# Mutating a minibinder against a DksA/TraR zinc finger protein

The target is a zinc finger DksA/TraR C4-type domain-containing protein from Candidatus Yanofskybacteria, possibly one domain of it: MTTEEIQKLKEILQARKDQIKTELESVAVKSPSIKGDYDPKMPNYDDDMHDEDSYVREVSDMAVNVAYEQQLEKELEDIQTTLKKIDDGTYGKCEKCAQAIHSERLKAMPVAKLCISCAKIK

The starting design is a 79-residue minibinder: SDSLEEILYKLYALIFEELQKAKSPEEVKKAALELRKKIIEELGDDGDDEDGEEAIQDALRALRWAVMIGMYNLAKKQQ

A model of the two together, with the target as the first chain:
Amino acid sequence: MTTEEIQKLKEILQARKDQIKTELESVAVKSPSIKGDYDPKMPNYDDDMHDEDSYVREVSDMAVNVAYEQQLEKELEDIQTTLKKIDDGTYGKCEKCAQAIHSERLKAMPVAKLCISCAKIK
Amino acid sequence: SDSLEEILYKLYALIFEELQKAKSPEEVKKAALELRKKIIEELGDDGDDEDGEEAIQDALRALRWAVMIGMYNLAKKQQ
């Protein structure tokens, strides 16, 4: 990748980083008061045994929200690592074998840390 | 008789080229859907092969990045 391409990528990654931080702050605000609050009620399902399905769905919805937050945090970490590598002059080198990551892979997935071989894609 | 690695390099190049052609958010979405289908078609023949599934996930990850970059580039052009 050329110096101009890397500088353009840096701008894109900074913008995405800011977007992710805003999104993570929004998620935290929506769930701030649950901790330490009074109401420790057990899940309030009616007496109908059909509510076992309701309980499973409720737990699944919580897991989806956690997965989304964890995905954003992973993406943020990948961006921050990539930005550090650009500044250190190590961008585009595989973290396991130190060989150059092919440009086709870097152009499609700029935060790639491993070459295809070290990523175990064979 | 292409290896998974050779198929992936072709898919990476295709993803990059097609998303660069998109001139609107609607074209980005259309290209992304067609590319996702092609990724699954090219790599999904492996069945339960663990290497094939990893290749699909890697190509889908690359597609997500290309869509994000494509949307960013379009937003900058409209300023």

All structures and binding outcomes here come from computation rather than measurement.

The site centres on a hydrophobic patch formed by target A108, M109, P110 and V111, with I12, L13 and I79 from neighbouring helices. Charged target residues, including R16, K74, E75 and R105, border it. The site continues past I116 to the target's C-terminal tail, K120 to K122.

Binder helix 3 sets W65 on the patch and pairs D58 with target R105. Binder helix 1 runs from the tail past target I116 and H102 to K107. Every mutation is in the binder, and each step starts from the best design so far.

## Step 1: L8K and D58E

The interaction made by the L8K, D58E variant is predicted to lose much of its strength against the starting design. Beforehand, binder L8 rests on target I116 and I121, while binder D58 forms a salt bridge with target R105 and touches I121.

The variant cannot be placed reliably on the target, so its contacts are unknown. A lysine plausibly suits the isoleucines poorly, and a longer acid may misalign the salt bridge. Neither mutation is kept.

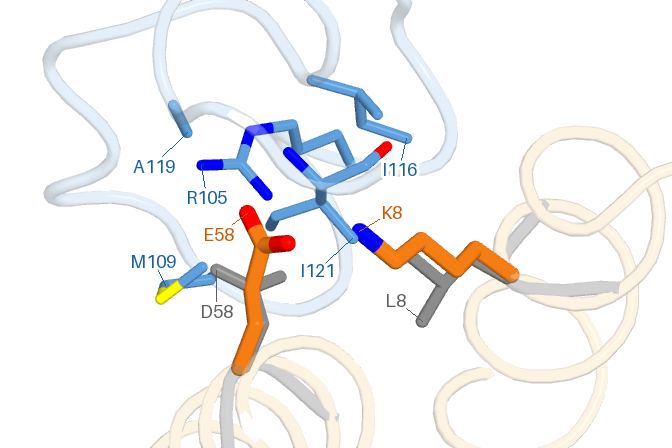
D58E and L8K laid onto the earlier pose near target R105, M109, I116, A119 and I121, with old side chains gray, new ones orange and target residues blue. The close-ups each come from a single predicted structure, whose polar contacts are dashed; a bond that most other predictions lack is treated as absent in the text.

## Step 2: W65F and Y72L

With W65F and Y72L, the binder is expected to bind the target far less readily. Binder W65 spans target L13, E75, I79, M109, P110 and V111, whereas phenylalanine reaches only P110 and V111. At binder position 72, leucine meets target R16 in place of I12 and A15.

Both smaller side chains give up hydrophobic contact, which probably explains the loss. The starting design stays.

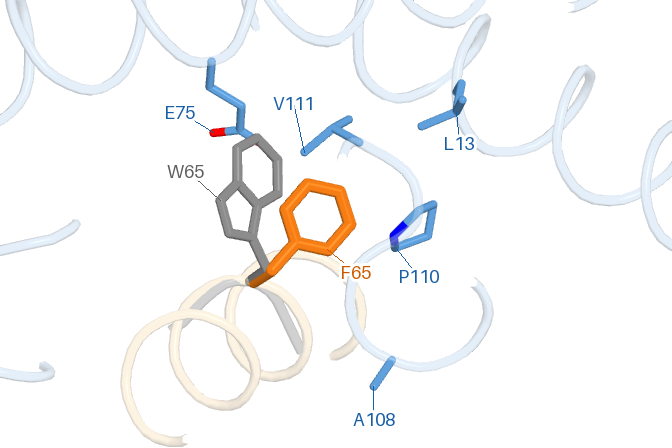
W65F, with the old binder laid onto the new pose, beside target L13, E75, A108, P110 and V111.

## Step 3: Y12Q and E54N

Weaker binding is computed for Y12Q with E54N. Binder Q12 keeps the tyrosine's hydrogen bond to target R105 and its contact with A108, but no longer covers E104 or I116. Binder position 54, which only grazed target I121, has no lasting contact as asparagine.

The binder shifts, gaining a salt bridge from its R64 to target E75 but losing packing on the tail. The hydrogen bond alone seems a poor substitute for the whole tyrosine, although E54N may contribute. Both are dropped.

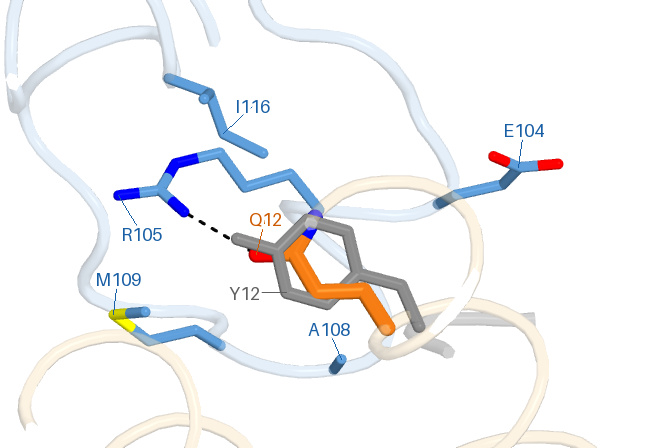
Y12Q with target E104, R105, A108, M109 and I116.

## Step 4: A55V and R64T

Once A55V and R64T are introduced, the modelled interaction weakens sharply. Binder A55 brushes target I121, while valine leans on K120. Binder R64 has only a faint contact with target Q71, and threonine makes no stable one.

Binder L4, L8 and D58 all lose packing on target I121 or K122. The bulkier valine may displace the tail, and both new residues are β-branched, which helices tend to disfavor. The pair is discarded.

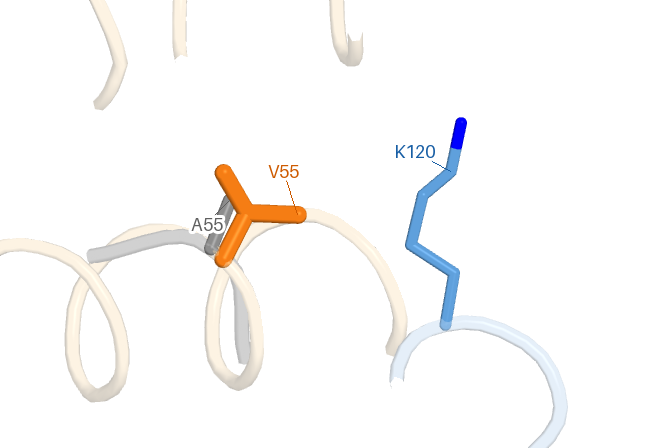
A55V, with the old binder laid onto the new pose, beside target K120.

## Step 5: Y9S and A62M

With Y9S and A62M included, the binder is predicted to fall far short of the best design so far. Binder Y9 hydrogen-bonds to target H102 and lies against H102 and I116, and serine loses all of this. Binder M62 reaches target M109 as well as A108, but the pose moves and tail contacts are again lost.

The missing ring, crowding at position 62, or both could be responsible. The starting design stays.

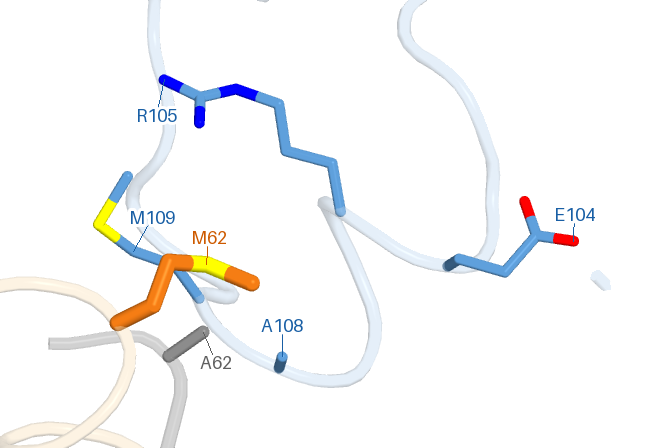
A62M with target E104, R105, A108 and M109.

## Step 6: E5A and D51E

The interaction made by the E5A, D51E variant gains predicted strength over the best design so far. Binder A5 still touches target I116 and now also lies against K122. The backbones of binder L4 and A5 both hydrogen-bond to the backbone of target K122. Binder E51 keeps the aspartate's contact with K122, bonds to its backbone and reaches target I121.

A smaller residue at 5 may let the tail approach while the longer acid at 51 secures it. Both mutations are carried forward.

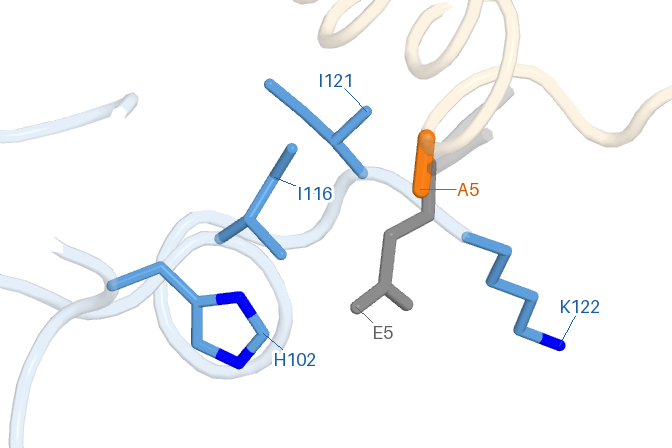
E5A with target H102, I116, I121 and K122.

## Step 7: R64Y and N73M

Carrying R64Y and N73M, the binder is expected to bind less readily. In the best design so far, binder R64 forms a salt bridge with target E75, despite lying near the positive R16. Tyrosine replaces that bridge with a hydrogen bond and packing on E75. Binder M73 rests on target K8, which the asparagine only skimmed.

The charge pair may be worth more than the added packing, though helix 1 contacts also rearrange. Neither mutation is kept.

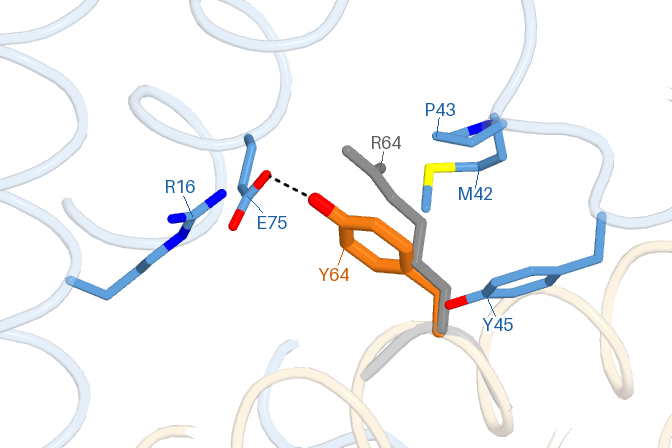
R64Y, with the old binder laid onto the new pose, beside target R16, M42, P43, Y45 and E75.

## Step 8: A5G and D58L

Much weaker binding is computed for A5G with D58L. Binder L58 still touches target I121, but loses the salt bridge to R105 and the contact with M109. Binder G5 retains its backbone bond to target K122 but gives up packing on I116 and K122, and the pose shifts.

Depriving target R105 of its acidic partner is a likely cost, and glycine may also loosen helix 1. Both are dropped.

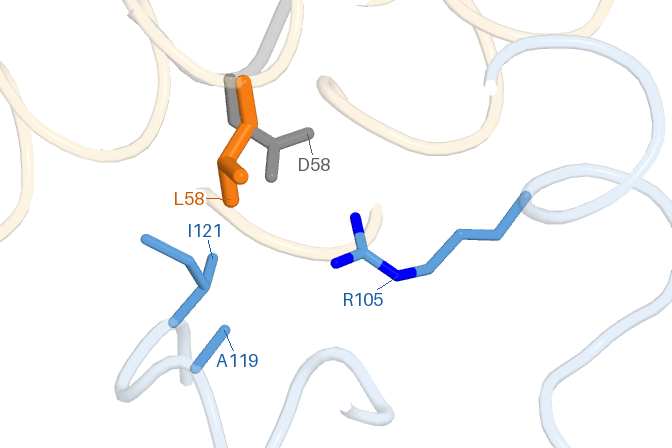
D58L, with the old binder laid onto the new pose, beside target R105, A119 and I121.

## Step 9: E54R and R61E

Once E54R and R61E are introduced, the modelled interaction strengthens. Binder E54 lies on target I121, whereas arginine lies along K120 and hydrogen-bonds to its backbone. Binder E61 settles against target M109, which R61 hardly reached.

Arginine can donate a hydrogen bond to a backbone carbonyl, as glutamate cannot, so it may give the tail another anchor. The gain could come from either mutation, and both are carried forward.

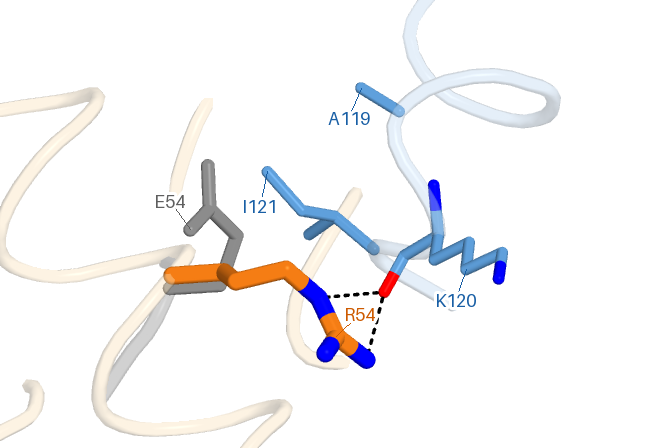
E54R with target A119, K120 and I121.

## Step 10: L4A and Y12F

With L4A and Y12F included, the binder is predicted to underperform the best design so far by a wide margin. Binder F12 covers target E104 and I116 in addition to R105 and A108, but loses the hydrogen bond to R105. Binder A4 loses the backbone bond to target K122 and scarcely meets the tail.

The wider ring contact apparently cannot make up for the lost polar anchors, though their shares cannot be separated. The pair is discarded.

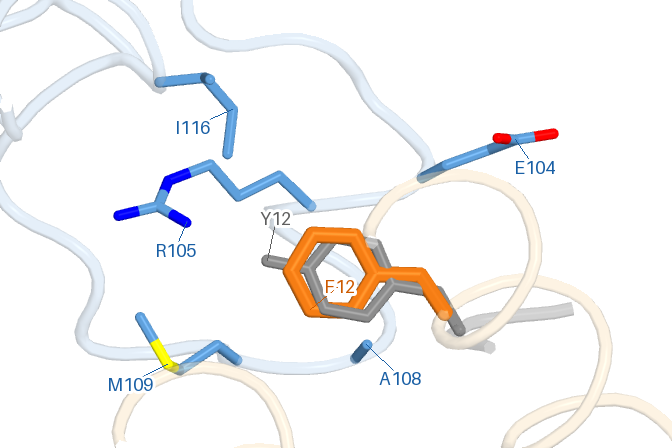
Y12F with target E104, R105, A108, M109 and I116.

## Step 11: Y9M and A66S

The interaction made by the Y9M, A66S variant is predicted to gain strength. Binder M9 keeps the tyrosine's packing on target H102, E104 and I116, giving up R105. Binder S66 hydrogen-bonds to the backbone of target A108, where alanine had no stable contact. Binder Y12 regains target E104 and I116, while binder A5 and L8 leave I116.

Position 9 thus seems to need hydrophobic bulk more than a ring, and serine adds a bond with little extra volume. Both mutations are carried forward.

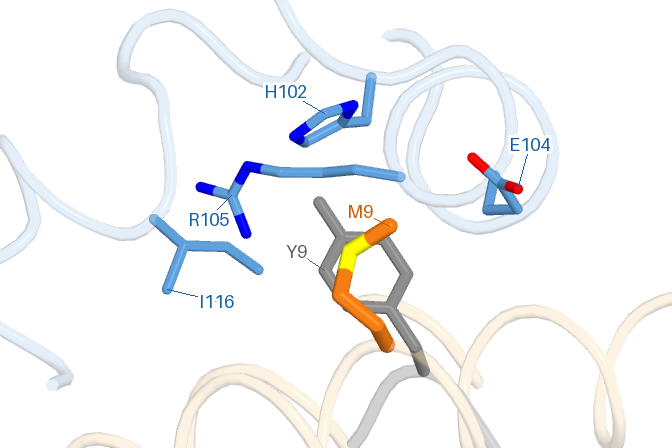
Y9M with target H102, E104, R105 and I116.

## Step 12: L4F and F16I

With L4F and F16I, the binder is expected to bind about as before. Binder F4 keeps the backbone bond to target K122, which does not directly involve the side chain. Binder I16 stays on target K107 and adds A108, while binder A55 loses target I121.

Both positions appear to accept another large hydrophobic residue. With no clear gain, neither mutation is kept.

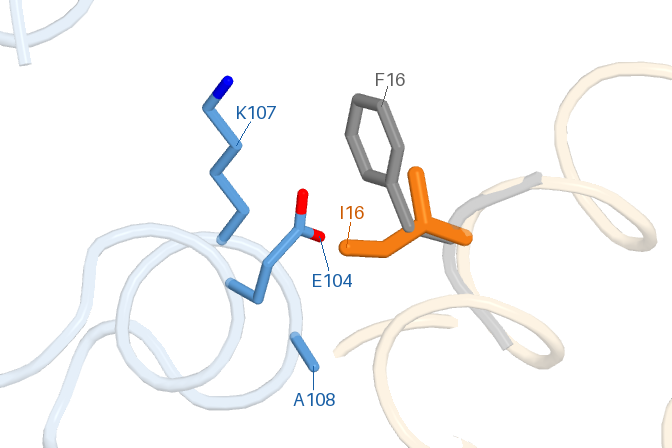
F16I with target E104, K107 and A108.

## Step 13: F16H and A62E

Much weaker binding is computed for F16H with A62E. Binder H16 nearly loses touch with target K107. Binder E62 remains on target A108 and M109 and gains a salt bridge to R105, yet binder L4 and A5 lose their backbone bonds to target K122.

A glutamate may be too large and too costly to bury in the space alanine fills, even with a charge partner nearby. Both are dropped.

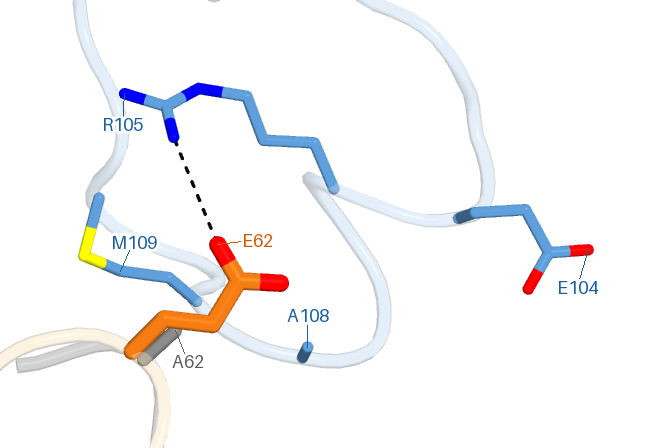
A62E with target E104, R105, A108 and M109.

## Step 14: S3R and F16H

Once S3R and F16H are introduced, the modelled interaction persists essentially unaltered. Binder S3, in a loop, grazes target K122, and arginine finds no steady partner. Binder H16 rests on target K107 as phenylalanine does.

Histidine is tolerated here, which points to A62E as the main cost in step 13. The bonds from binder L4 and A5 to target K122 vanish here too, so their loss alone seems insufficient to explain steps 10 and 13. Neither mutation is kept.

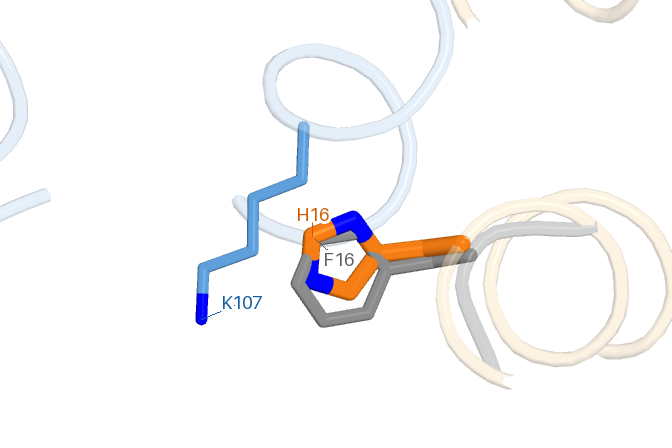
F16H with target K107.

## Step 15: A62I and Y72M

With A62I and Y72M included, the binder is predicted to trail the best design so far by a long way. Both positions keep their partners: binder I62 meets target A108 and M109, and binder M72 meets target I12 and A15. These contacts do not explain the result.

Elsewhere, binder Y12, A55 and M68 lose target A108, I121 and I12, respectively. Isoleucine may wedge the surfaces apart, although losing the ring at 72 could also matter. The pair is discarded.

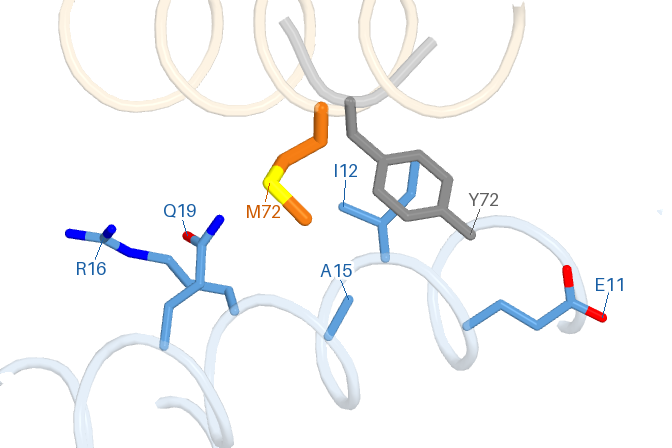
Y72M with target E11, I12, A15, R16 and Q19.

## Step 16: R54E and M68D

The interaction made by the R54E, M68D variant loses predicted strength against the best design so far. Binder E54 gives up the bond to the backbone of target K120 and only skims the tail. Binder D68 trades methionine's packing on target I12 and R16 for a salt bridge with R16, close to the negative E75.

Repulsion, lost packing and a looser tail plausibly outweigh the new bridge. Neither mutation is kept.

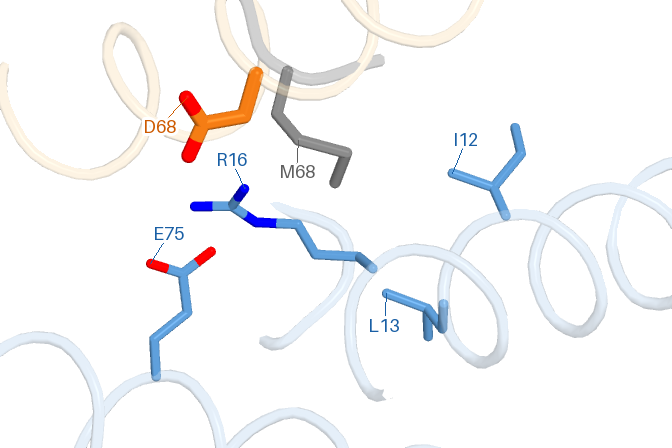
M68D with target I12, L13, R16 and E75.

## The design with E5A, Y9M, D51E, E54R, R61E and A66S

The best design overall comes from step 11: SDSLAEILMKLYALIFEELQKAKSPEEVKKAALELRKKIIEELGDDGDDEEGERAIQDALEALRWSVMIGMYNLAKKQQ

It is predicted to bind far better than the starting design, and its interface is modelled with confidence.

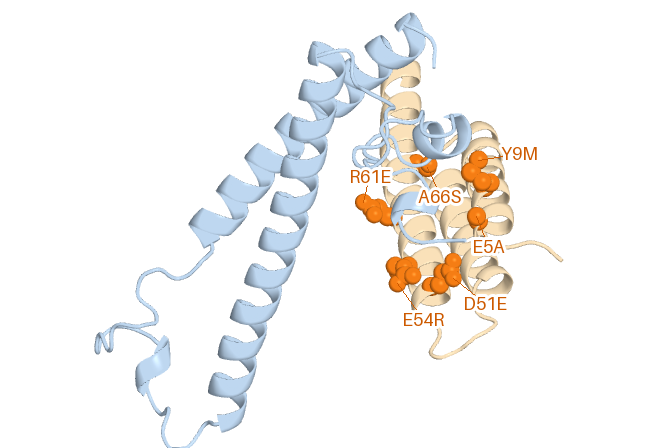
The whole final complex, with the target pale blue, the binder pale orange and side chains that differ from the start as orange spheres.

## What this target wants from a binder

Because the mutations come in pairs, preferences at single positions are inferences. On binder helix 3, the predictions favor a large aromatic, W65, over the hydrophobic patch, with M68, I69 and Y72 covering target I12. They favor small residues beside target A108: alanine at 62, and a hydrogen-bonding serine at 66. On helix 1, they favor tyrosine at 12 for both its ring and its bond to target R105, and hydrophobic side chains at 8 and 9. Binder positions 3 and 16 look permissive.

The favored charges pair binder D58 with target R105 and binder R64 with target E75. Binder E61 pairs with target K74 in the final model, though it also lies near D78. Around the target's tail, the predictions favor alanine at binder positions 5 and 55, with the long side chains of E51 and R54 reaching the target backbone.

They disfavor larger residues at 62, smaller ones at 65 and 72, charges in place of binder L8 or M68, and replacement of binder Y12 or D58. A new salt bridge does not ensure better predicted binding when it crowds a close contact or displaces hydrophobic packing.